# Fitting a minibinder to a DUF3797 domain

Let us begin with the surface our binder covers. It takes in a helix, the edge of a neighbouring strand and the loops around them, with hydrophobic side chains lying among charged ones. The target is a DUF3797 domain-containing protein from Paenibacillaceae.

Its sequence: MNALKSVQLMRKYANCKECGNDKVGNGEGALLIEDDIFKRSCKCGWSIEVDENDNPLLNLSIAAWATIGPRKIYEIHDKDDRFFGYVSVNELQKMGYVKRIDHCKKAEEFFNTPDGLAWVKKNRFFIVM

Our starting minibinder, 89 residues long: PKLVGEEIFTLSNGKLIPVTIYEIGKSKSNKMSLREIEAKDGIITYEMKFAGRIFRVLVNDKENPGDISMNDLMETVAFIVEFLKKLMQ

In silico complex, binder last:
């Protein structure tokens, strides 16, 4: 990571966004800067992972897809392969992120941007009837 | 490991942070990295990569154990980077 950008992120994420704790080491919190990843965590359970430009690093993946009648869906998993929700492929097609359900790379890249994450959180659903 | 620096940095809040720096290896990447290795007896040890070299950085916090803030660490890292830049000229 660029050294100046590393210092800027350290300042931005100095205080835990949940409890305000600004301590590191000795079990109080952690800092990891490696390659293009900035990770900050607090003993309270709060953490953040961003790249050098402050973009979230969530590593959301499309684990599966299905067509159920007229509905097309993606099953979304997080970086630990845990279920994160379903999203409508039909909506992603309208937005220009998917042409074919089995060609999901562009949509997956979108999910891993700040706008894409916000969209997934707003539009995800957990039950398919 | 080769000793490359023993410095006492004066932070903007008036804290004095003694830092010992050893060079321990080389990296293929010129990207900066920072990782806590251990925290013991008032010393926080980091592995730091900078400009293709790998360092072990011992941050002495004995006067205020467990009292290093992110801002204290940020200023200390900035001083270390400036120190290493001058060393490599």
């Amino acid at each position: 990571m660029n050294a100046l950008k590393s210092v800027q992120l350290m300042r931005k994420y100095a205080n835990c966004k949940e409890c305000g704790n600004d301590k590191v080491g000795n079990g109080e919190g952690a800092l990891l800067i490696e390659d293009d990843i900035f990770k900050r965590s607090c003993k309270c359970g709060w953490s953040i992972e961003v790249d050098e430009n402050d973009n979230p690093l969530l590593n959301l993946s499309i684990a599966a897809w299905a067509t159920i009648g007229p509905r097309k869906i993606y099953e979304i998993h997080d970086k630990d392969d845990r279920f994160f929700g379903y999203v409508s492929v039909n909506e992603l097609q309208k937005m220009g992120y998917v042409k074919r359900i089995d060609h999901c790379k562009k949509a997956e890249e979108f999910f891993n941007t700040p706008d894409g994450l916000a969209w997934v959180k707003k539009n995800r659903f957990f039950i398919v009837m | 490991p080769k000793l490359v620096g023993e410095e006492i940095f004066t932070l903007s809040n008036g804290k004095l942070i003694p830092v010992t720096i050893y060079e321990i290896g080389k990296s293929k990447s010129n990207k900066m990295s920072l990782r806590e290795i251990e925290a013991k007896d008032g010393i926080i040890t980091y592995e730091m990569k900078f400009a293709g070299r790998i360092f072990r950085v011992l941050v002495n916090d004995k006067e205020n154990p467990g009292d290093i803030s992110m801002n204290d660490l940020m200023e200390t890292v900035a001083f270390i980077v400036e120190f290493l830049k001058k060393l490599m000229q």

Every structure and binding effect here is computed, not measured.

At the outset, the binder's third strand runs beside target residues L32 to E34, and the loop before it reaches the target's N terminus. The binder's first helix lies against target V7, M10, R11, A14 and V24. We compare each mutant with the template, meaning the best design so far, and carry replacements forward only when they improve on it.

## 1. L34->S

L34->S is predicted to hurt binding badly. In the template, binder L34 makes a backbone hydrogen bond with target I33 and rests against that residue. The mutant cannot be placed reliably on the target. Serine has the same backbone groups, so I suspect the missing hydrophobic side chain.

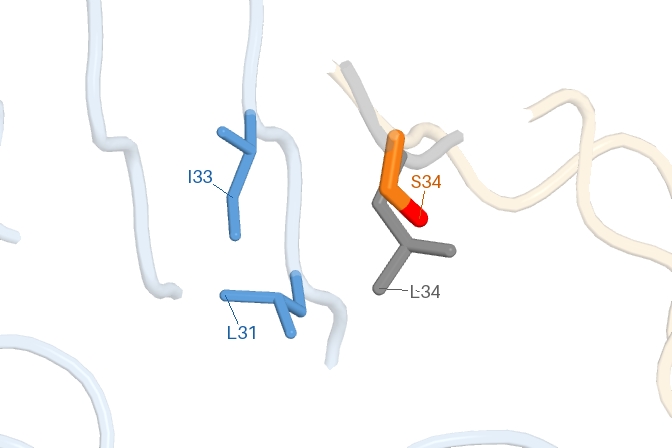
L34->S near target L31 and I33, with the old side chain gray, the new one orange and target residues blue. Each close-up shows one of several predicted models, with close polar atoms joined by dashes; the text counts only contacts that most of the models share.

## 2. S69->R/M70->W

In this binder, S69->R/M70->W reduces predicted binding. Binder S69 touches target D22, while M70, on the binder's helix, nestles among target M10, A14, V24, L31 and R40. No dependable complex emerges for the mutant. Tryptophan may be too bulky for that hollow, but we cannot separate its effect from the arginine's.

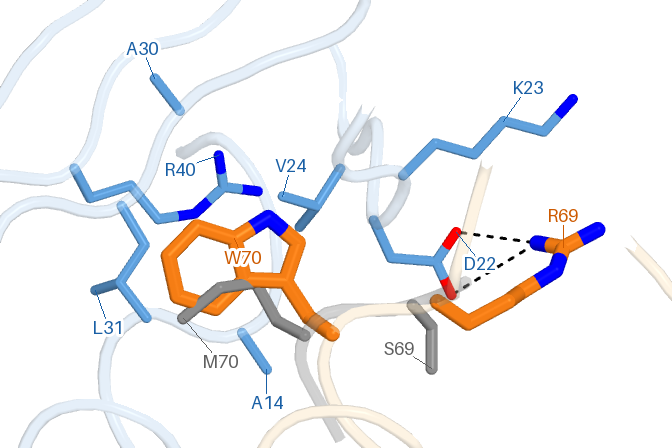
S69->R/M70->W with target residues including A14, D22, V24, L31 and R40.

## 3. E36->V

The E36->V variant roughly keeps its computed affinity. From the third strand, binder E36 only grazes target G25, N26, G29 and L31, and valine grazes L31 alone. Some contacts elsewhere disappear, including the salt bridge from binder D67 to target K23, apparently at little cost.

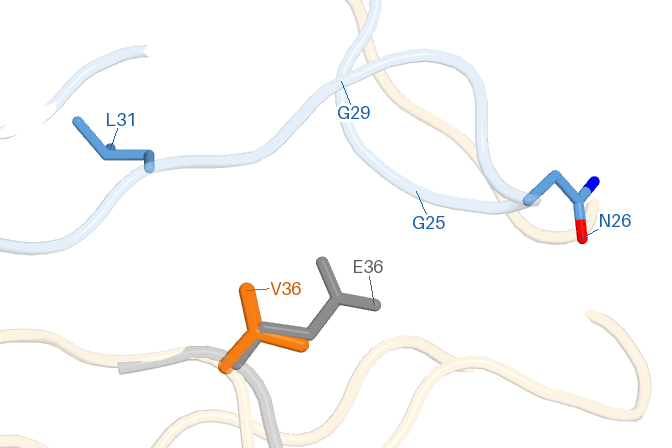
E36->V beside target G25, N26, G29 and L31.

## 4. M70->T

The binder bearing M70->T is expected to engage the target far less tightly than the template does. Besides reaching toward target M10 and V24, binder M70 forms a backbone hydrogen bond with target D22. With threonine, the binding mode becomes uncertain. A short, branched, polar side chain probably cannot fill the space that flexible methionine occupies.

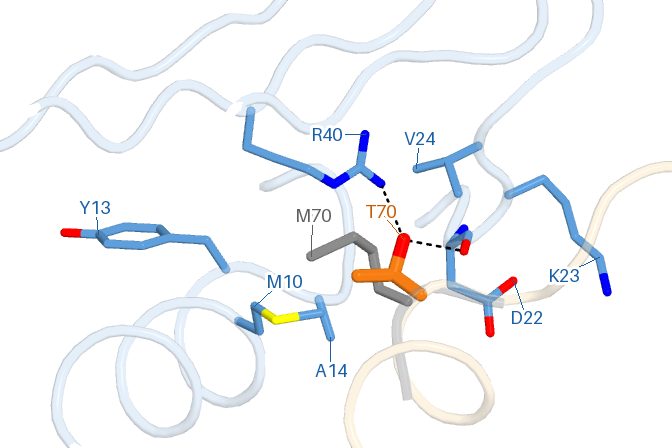
M70->T amid target residues including M10, A14, D22, V24 and R40.

## 5. K31->T

K31->T looks neutral for predicted affinity. Binder K31, in a loop, lies against target D35 and D36 and forms a salt bridge with the latter. Threonine touches target M1 instead. Exposed charge pairs often contribute little, because water competes for them, and that may be the case here.

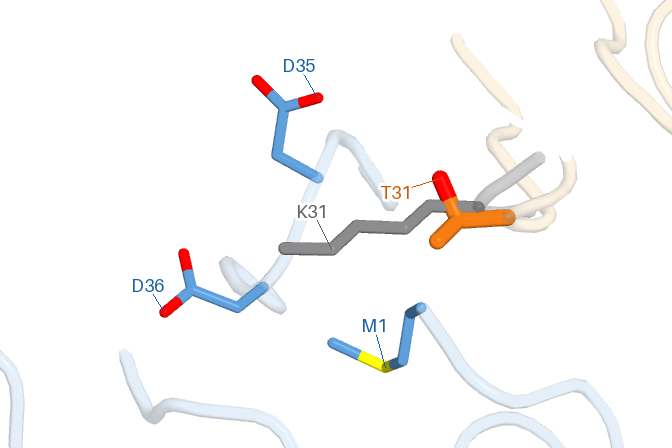
K31->T with target M1, D35 and D36.

## 6. K31->R/M32->Q

K31->R/M32->Q seems, by computation, to hurt binding. Binder K31 pairs with target D36, while binder M32 leans on target A3 and S6 and bonds to the backbone of target M1. The mutant's placement is unresolved. Since arginine preserves the charge, the polar glutamine is my likelier suspect, though neither replacement is tested alone.

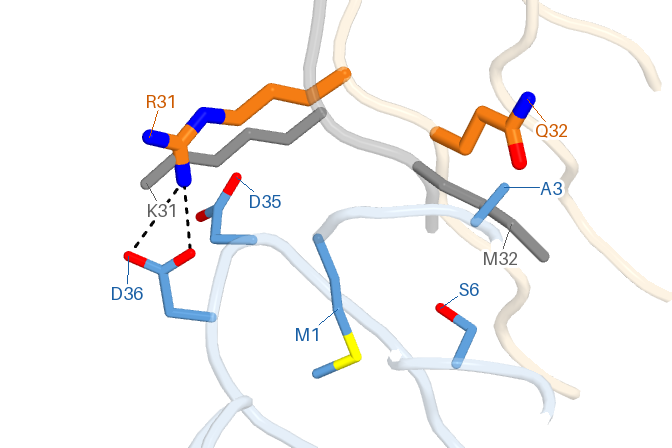
K31->R/M32->Q near target M1, A3, S6, D35 and D36.

## 7. M32->V/L34->F

M32->V/L34->F lowers this binder's modelled affinity. Binder V32 loses methionine's hydrogen bond to target M1 and its packing against target A3 and S6. Binder F34 keeps the backbone bond to target I33 but shifts its packing to target L31. Notice that new contacts appear, including a salt bridge from binder R35 to target E34, without rescuing the mutant.

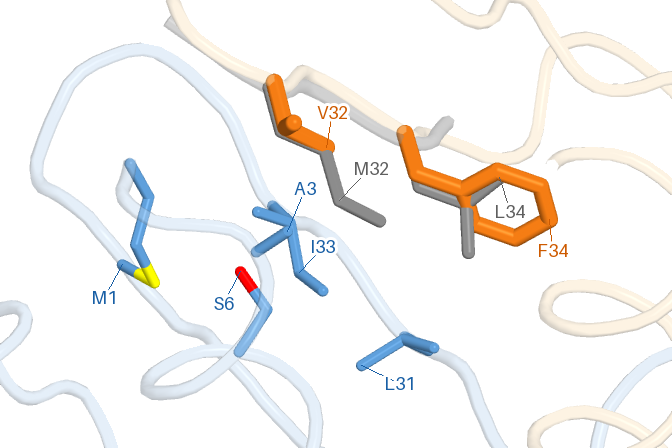
M32->V/L34->F with target M1, A3, S6, L31 and I33.

## 8. V77->S

The V77->S variant is predicted to lose affinity. Binder V77 merely brushes target M10, and the mutant gives no trustworthy complex, so contacts explain little. Perhaps valine helps seat the helix against the binder's own core.

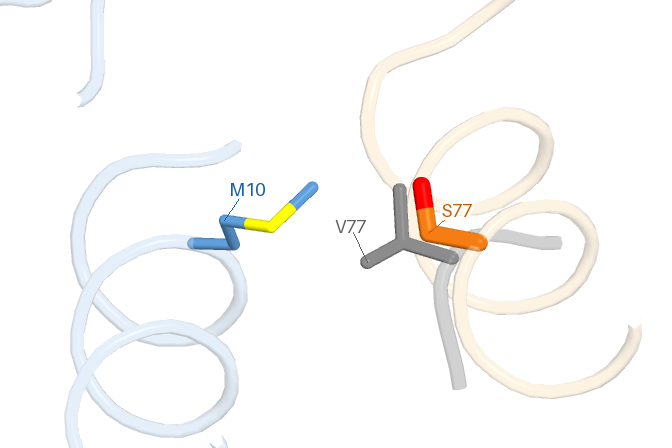
V77->S next to target M10.

## 9. L34->Y/L73->Y

With L34->Y/L73->Y, the modelled grip is far weaker than the template's. Binder L34 sits against target I33, and binder L73 against target M10 and V24. With tyrosines, there is no clear docking arrangement. Large rings with polar tips may suit these greasy sites poorly, though either replacement could be responsible.

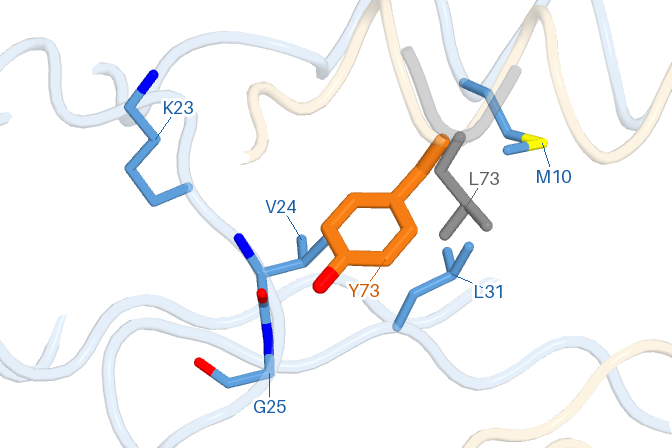
L73->Y, with the mutant laid onto the template's pose, near target M10, K23, V24, G25 and L31.

## 10. S33->K/M70->Y

For S33->K/M70->Y, the prediction flags a large affinity loss. Binder S33 contacts target E34, and binder M70 occupies the hollow by target A14 and V24. We have no reliable contacts for the mutant. As with tryptophan, a rigid ring may fit badly at position 70, but again a second replacement clouds the reading.

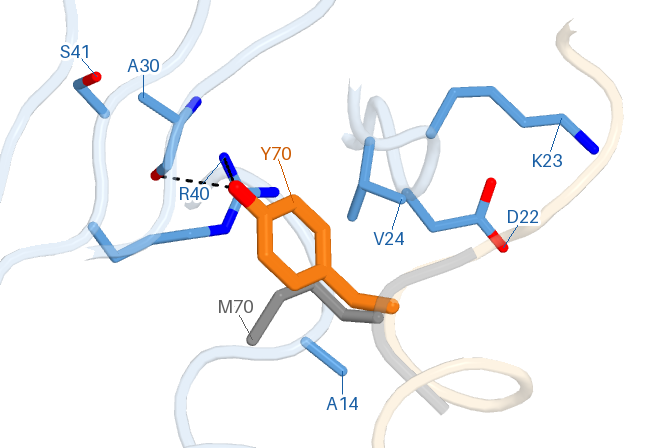
M70->Y with target residues including A14, D22, V24 and R40.

## 11. L73->F

L73->F appears to harm binding in the calculation. Binder L73 fits against target M10 and V24, whereas the phenylalanine mutant has no well-defined position on the target. Both side chains are hydrophobic, so I infer that size and shape matter here.

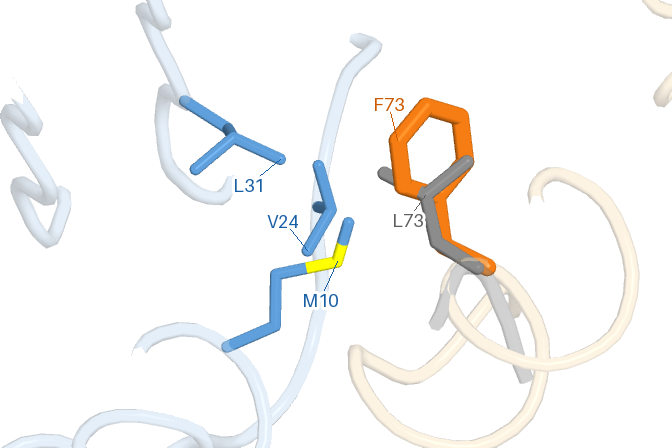
L73->F beside target M10, V24 and L31.

## 12. M32->V/L73->I

Here, M32->V/L73->I weakens predicted binding. Binder M32 normally meets target A3 and S6, and binder L73 meets target M10 and V24; where their replacements sit is uncertain. Both new side chains branch close to the backbone, which may spoil the fit. Our template is still the starting design.

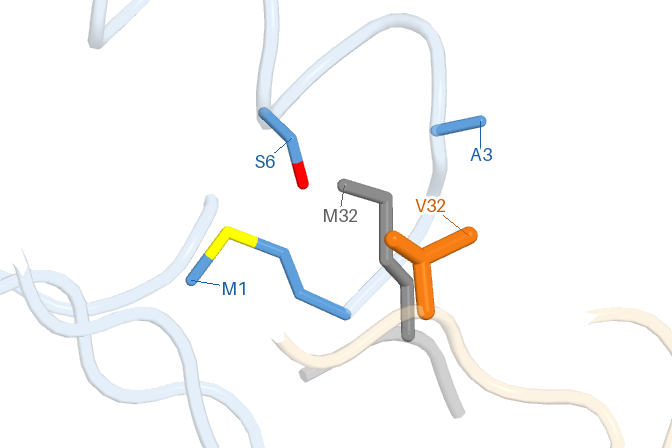
M32->V near target M1, A3 and S6.

## 13. M74->A

The M74->A variant gains a great deal of computed affinity. Binder M74 presses against V7, M10 and R11 on the target's helix, while alanine touches only M10. Why would less contact help? Methionine may crowd the two helices, whereas alanine, small and comfortable in a helix, may let them settle together. This mutant becomes the template.

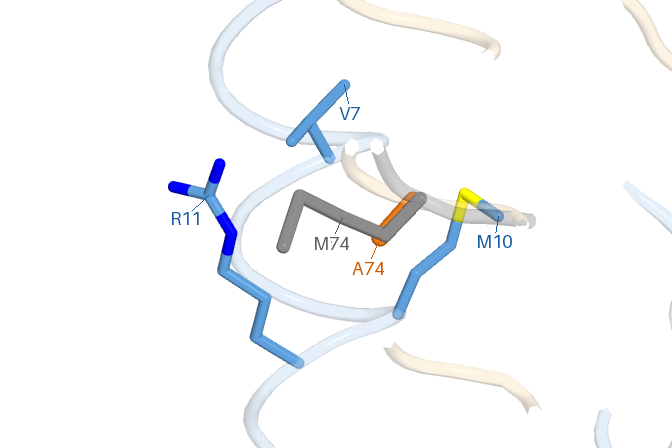
M74->A facing target V7, M10 and R11.

## 14. N71->L

The binder carrying N71->L is expected to hold the target about as tightly as the new template does. Binder N71 skims target R11 and A14, and leucine makes fuller contact with both. Meanwhile binder L73 loses touch with target V24, so the changes may cancel.

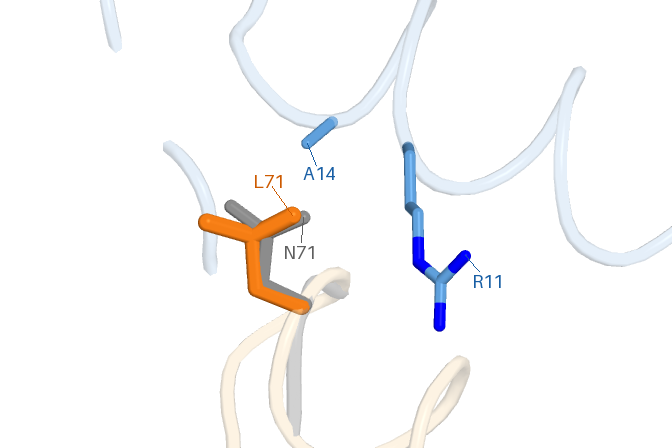
N71->L with target R11 and A14.

## 15. R35->K

R35->K registers as making little difference to predicted affinity. On the binder's strand, arginine and lysine both lie against target L32. Each offers a long aliphatic stem and a positive tip, which plausibly makes them interchangeable.

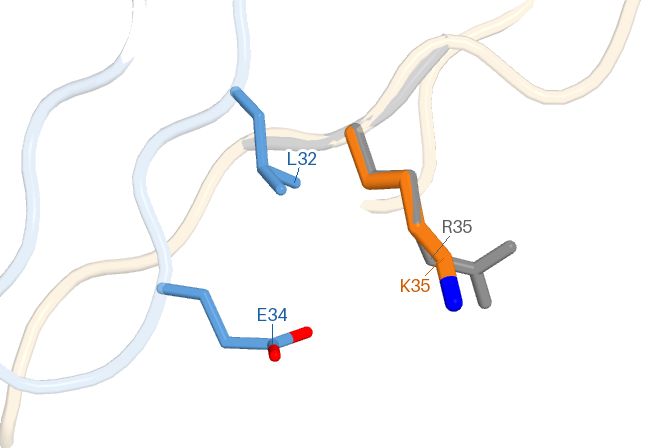
R35->K beside target L32 and E34.

## 16. V81->L

V81->L seems not to matter for modelled binding. Further along the binder's helix, V81 rests on target A3, while leucine makes only glancing contact with target A3 and V7. The larger side chain buys no closer packing, and valine stays.

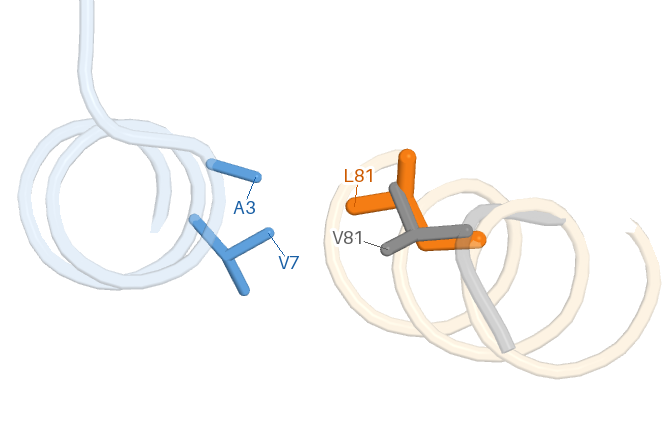
V81->L near target A3 and V7.

## 17. M32->F/A74->S

In this binder, M32->F/A74->S boosts predicted binding. Binder F32 retains the backbone bond to target M1 and the packing against target A3 and S6, and adds target N2 and I33. Binder S74, like alanine, touches target M10.

The loop before the binder's helix also changes partners. Its G66 gains a backbone hydrogen bond to target N26, and its D67 trades the salt bridge with target K23 for contact with target G25 and E28. Binder A39 and S69 let go of target N26 and D22, respectively.

A ring spanning the target's helix and strand is an appealing explanation, but neither replacement is isolated. Both go into the template.

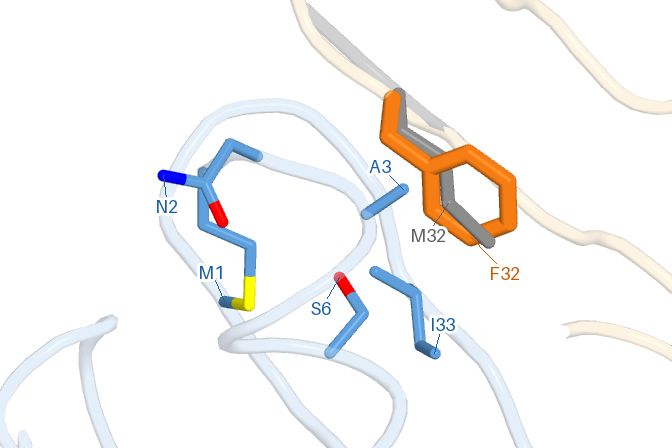
M32->F among target M1, N2, A3, S6 and I33.

## 18. A78->E

The A78->E variant has about the same computed affinity as the template. Binder A78 hardly reaches target V7; glutamate lies against it and forms a salt bridge with target R11. However, binder F50 loses contact with target A3. That loss, or the cost of stripping water from the charges, may offset any benefit.

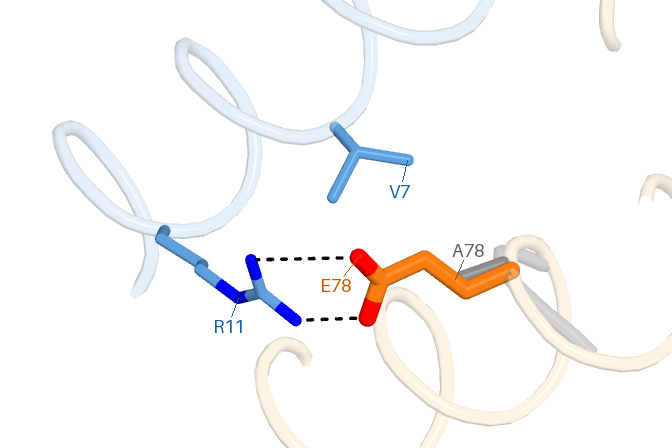
A78->E facing target V7 and R11.

## 19. R35->F/N71->V

The binder bearing R35->F/N71->V is predicted to engage the target about as tightly as the template. Binder F35 lies on target L32 as arginine does, and binder V71, like asparagine, only brushes target R11 and A14. Both positions seem tolerant, and neither replacement is kept.

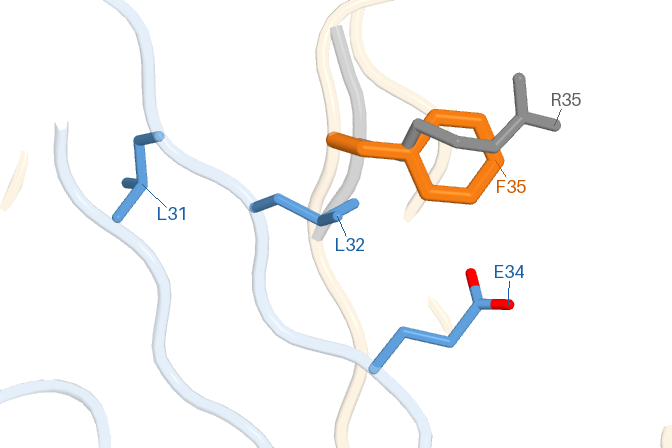
R35->F beside target L31, L32 and E34.

## What this target wants

The best design overall is mutant 17. It differs from the start by M32->F/M74->S and is predicted to bind far better, with a confidently modelled interface.

Its sequence: PKLVGEEIFTLSNGKLIPVTIYEIGKSKSNKFSLREIEAKDGIITYEMKFAGRIFRVLVNDKENPGDISMNDLSETVAFIVEFLKKLMQ

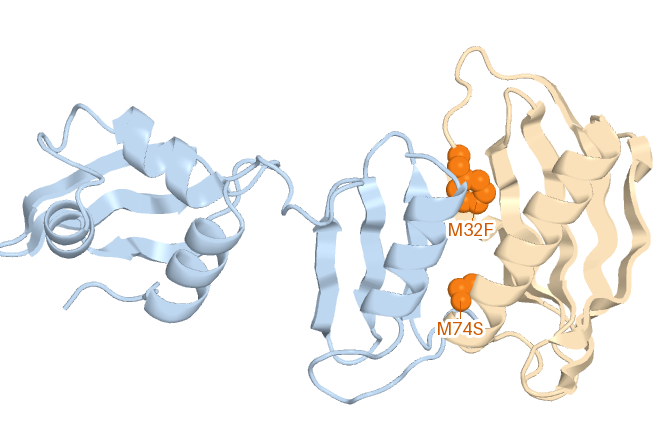
The whole final complex, with the target pale blue, the binder pale orange and side chains that differ from the start as orange spheres.

So what should you take away? The predictions favor well-fitted hydrophobic side chains at the heart of the interface: binder M70 in the hollow around target M10, A14 and V24, binder L73 against target M10, and binder L34 against target I33. Backbone hydrogen bonds to target M1, D22, V24, N26 and I33 frame this packing.

They also favor a small residue at binder position 74, where alanine gives the clearest gain. The best combination pairs serine there with phenylalanine at binder position 32, beside the target's N terminus.

On the binder, they argue against small polar residues at 34, 70 and 77, and against phenylalanine at 73. Aromatics at 34 or 70, glutamine or valine at 32, and tyrosine or isoleucine at 73 also look unfavorable, though that evidence comes from paired replacements. Binder positions 31, 35, 36, 71, 78 and 81 have some latitude, and adding or removing a peripheral salt bridge changes predicted binding little. For this surface, the predictions reward getting side-chain size and shape to match at the centre.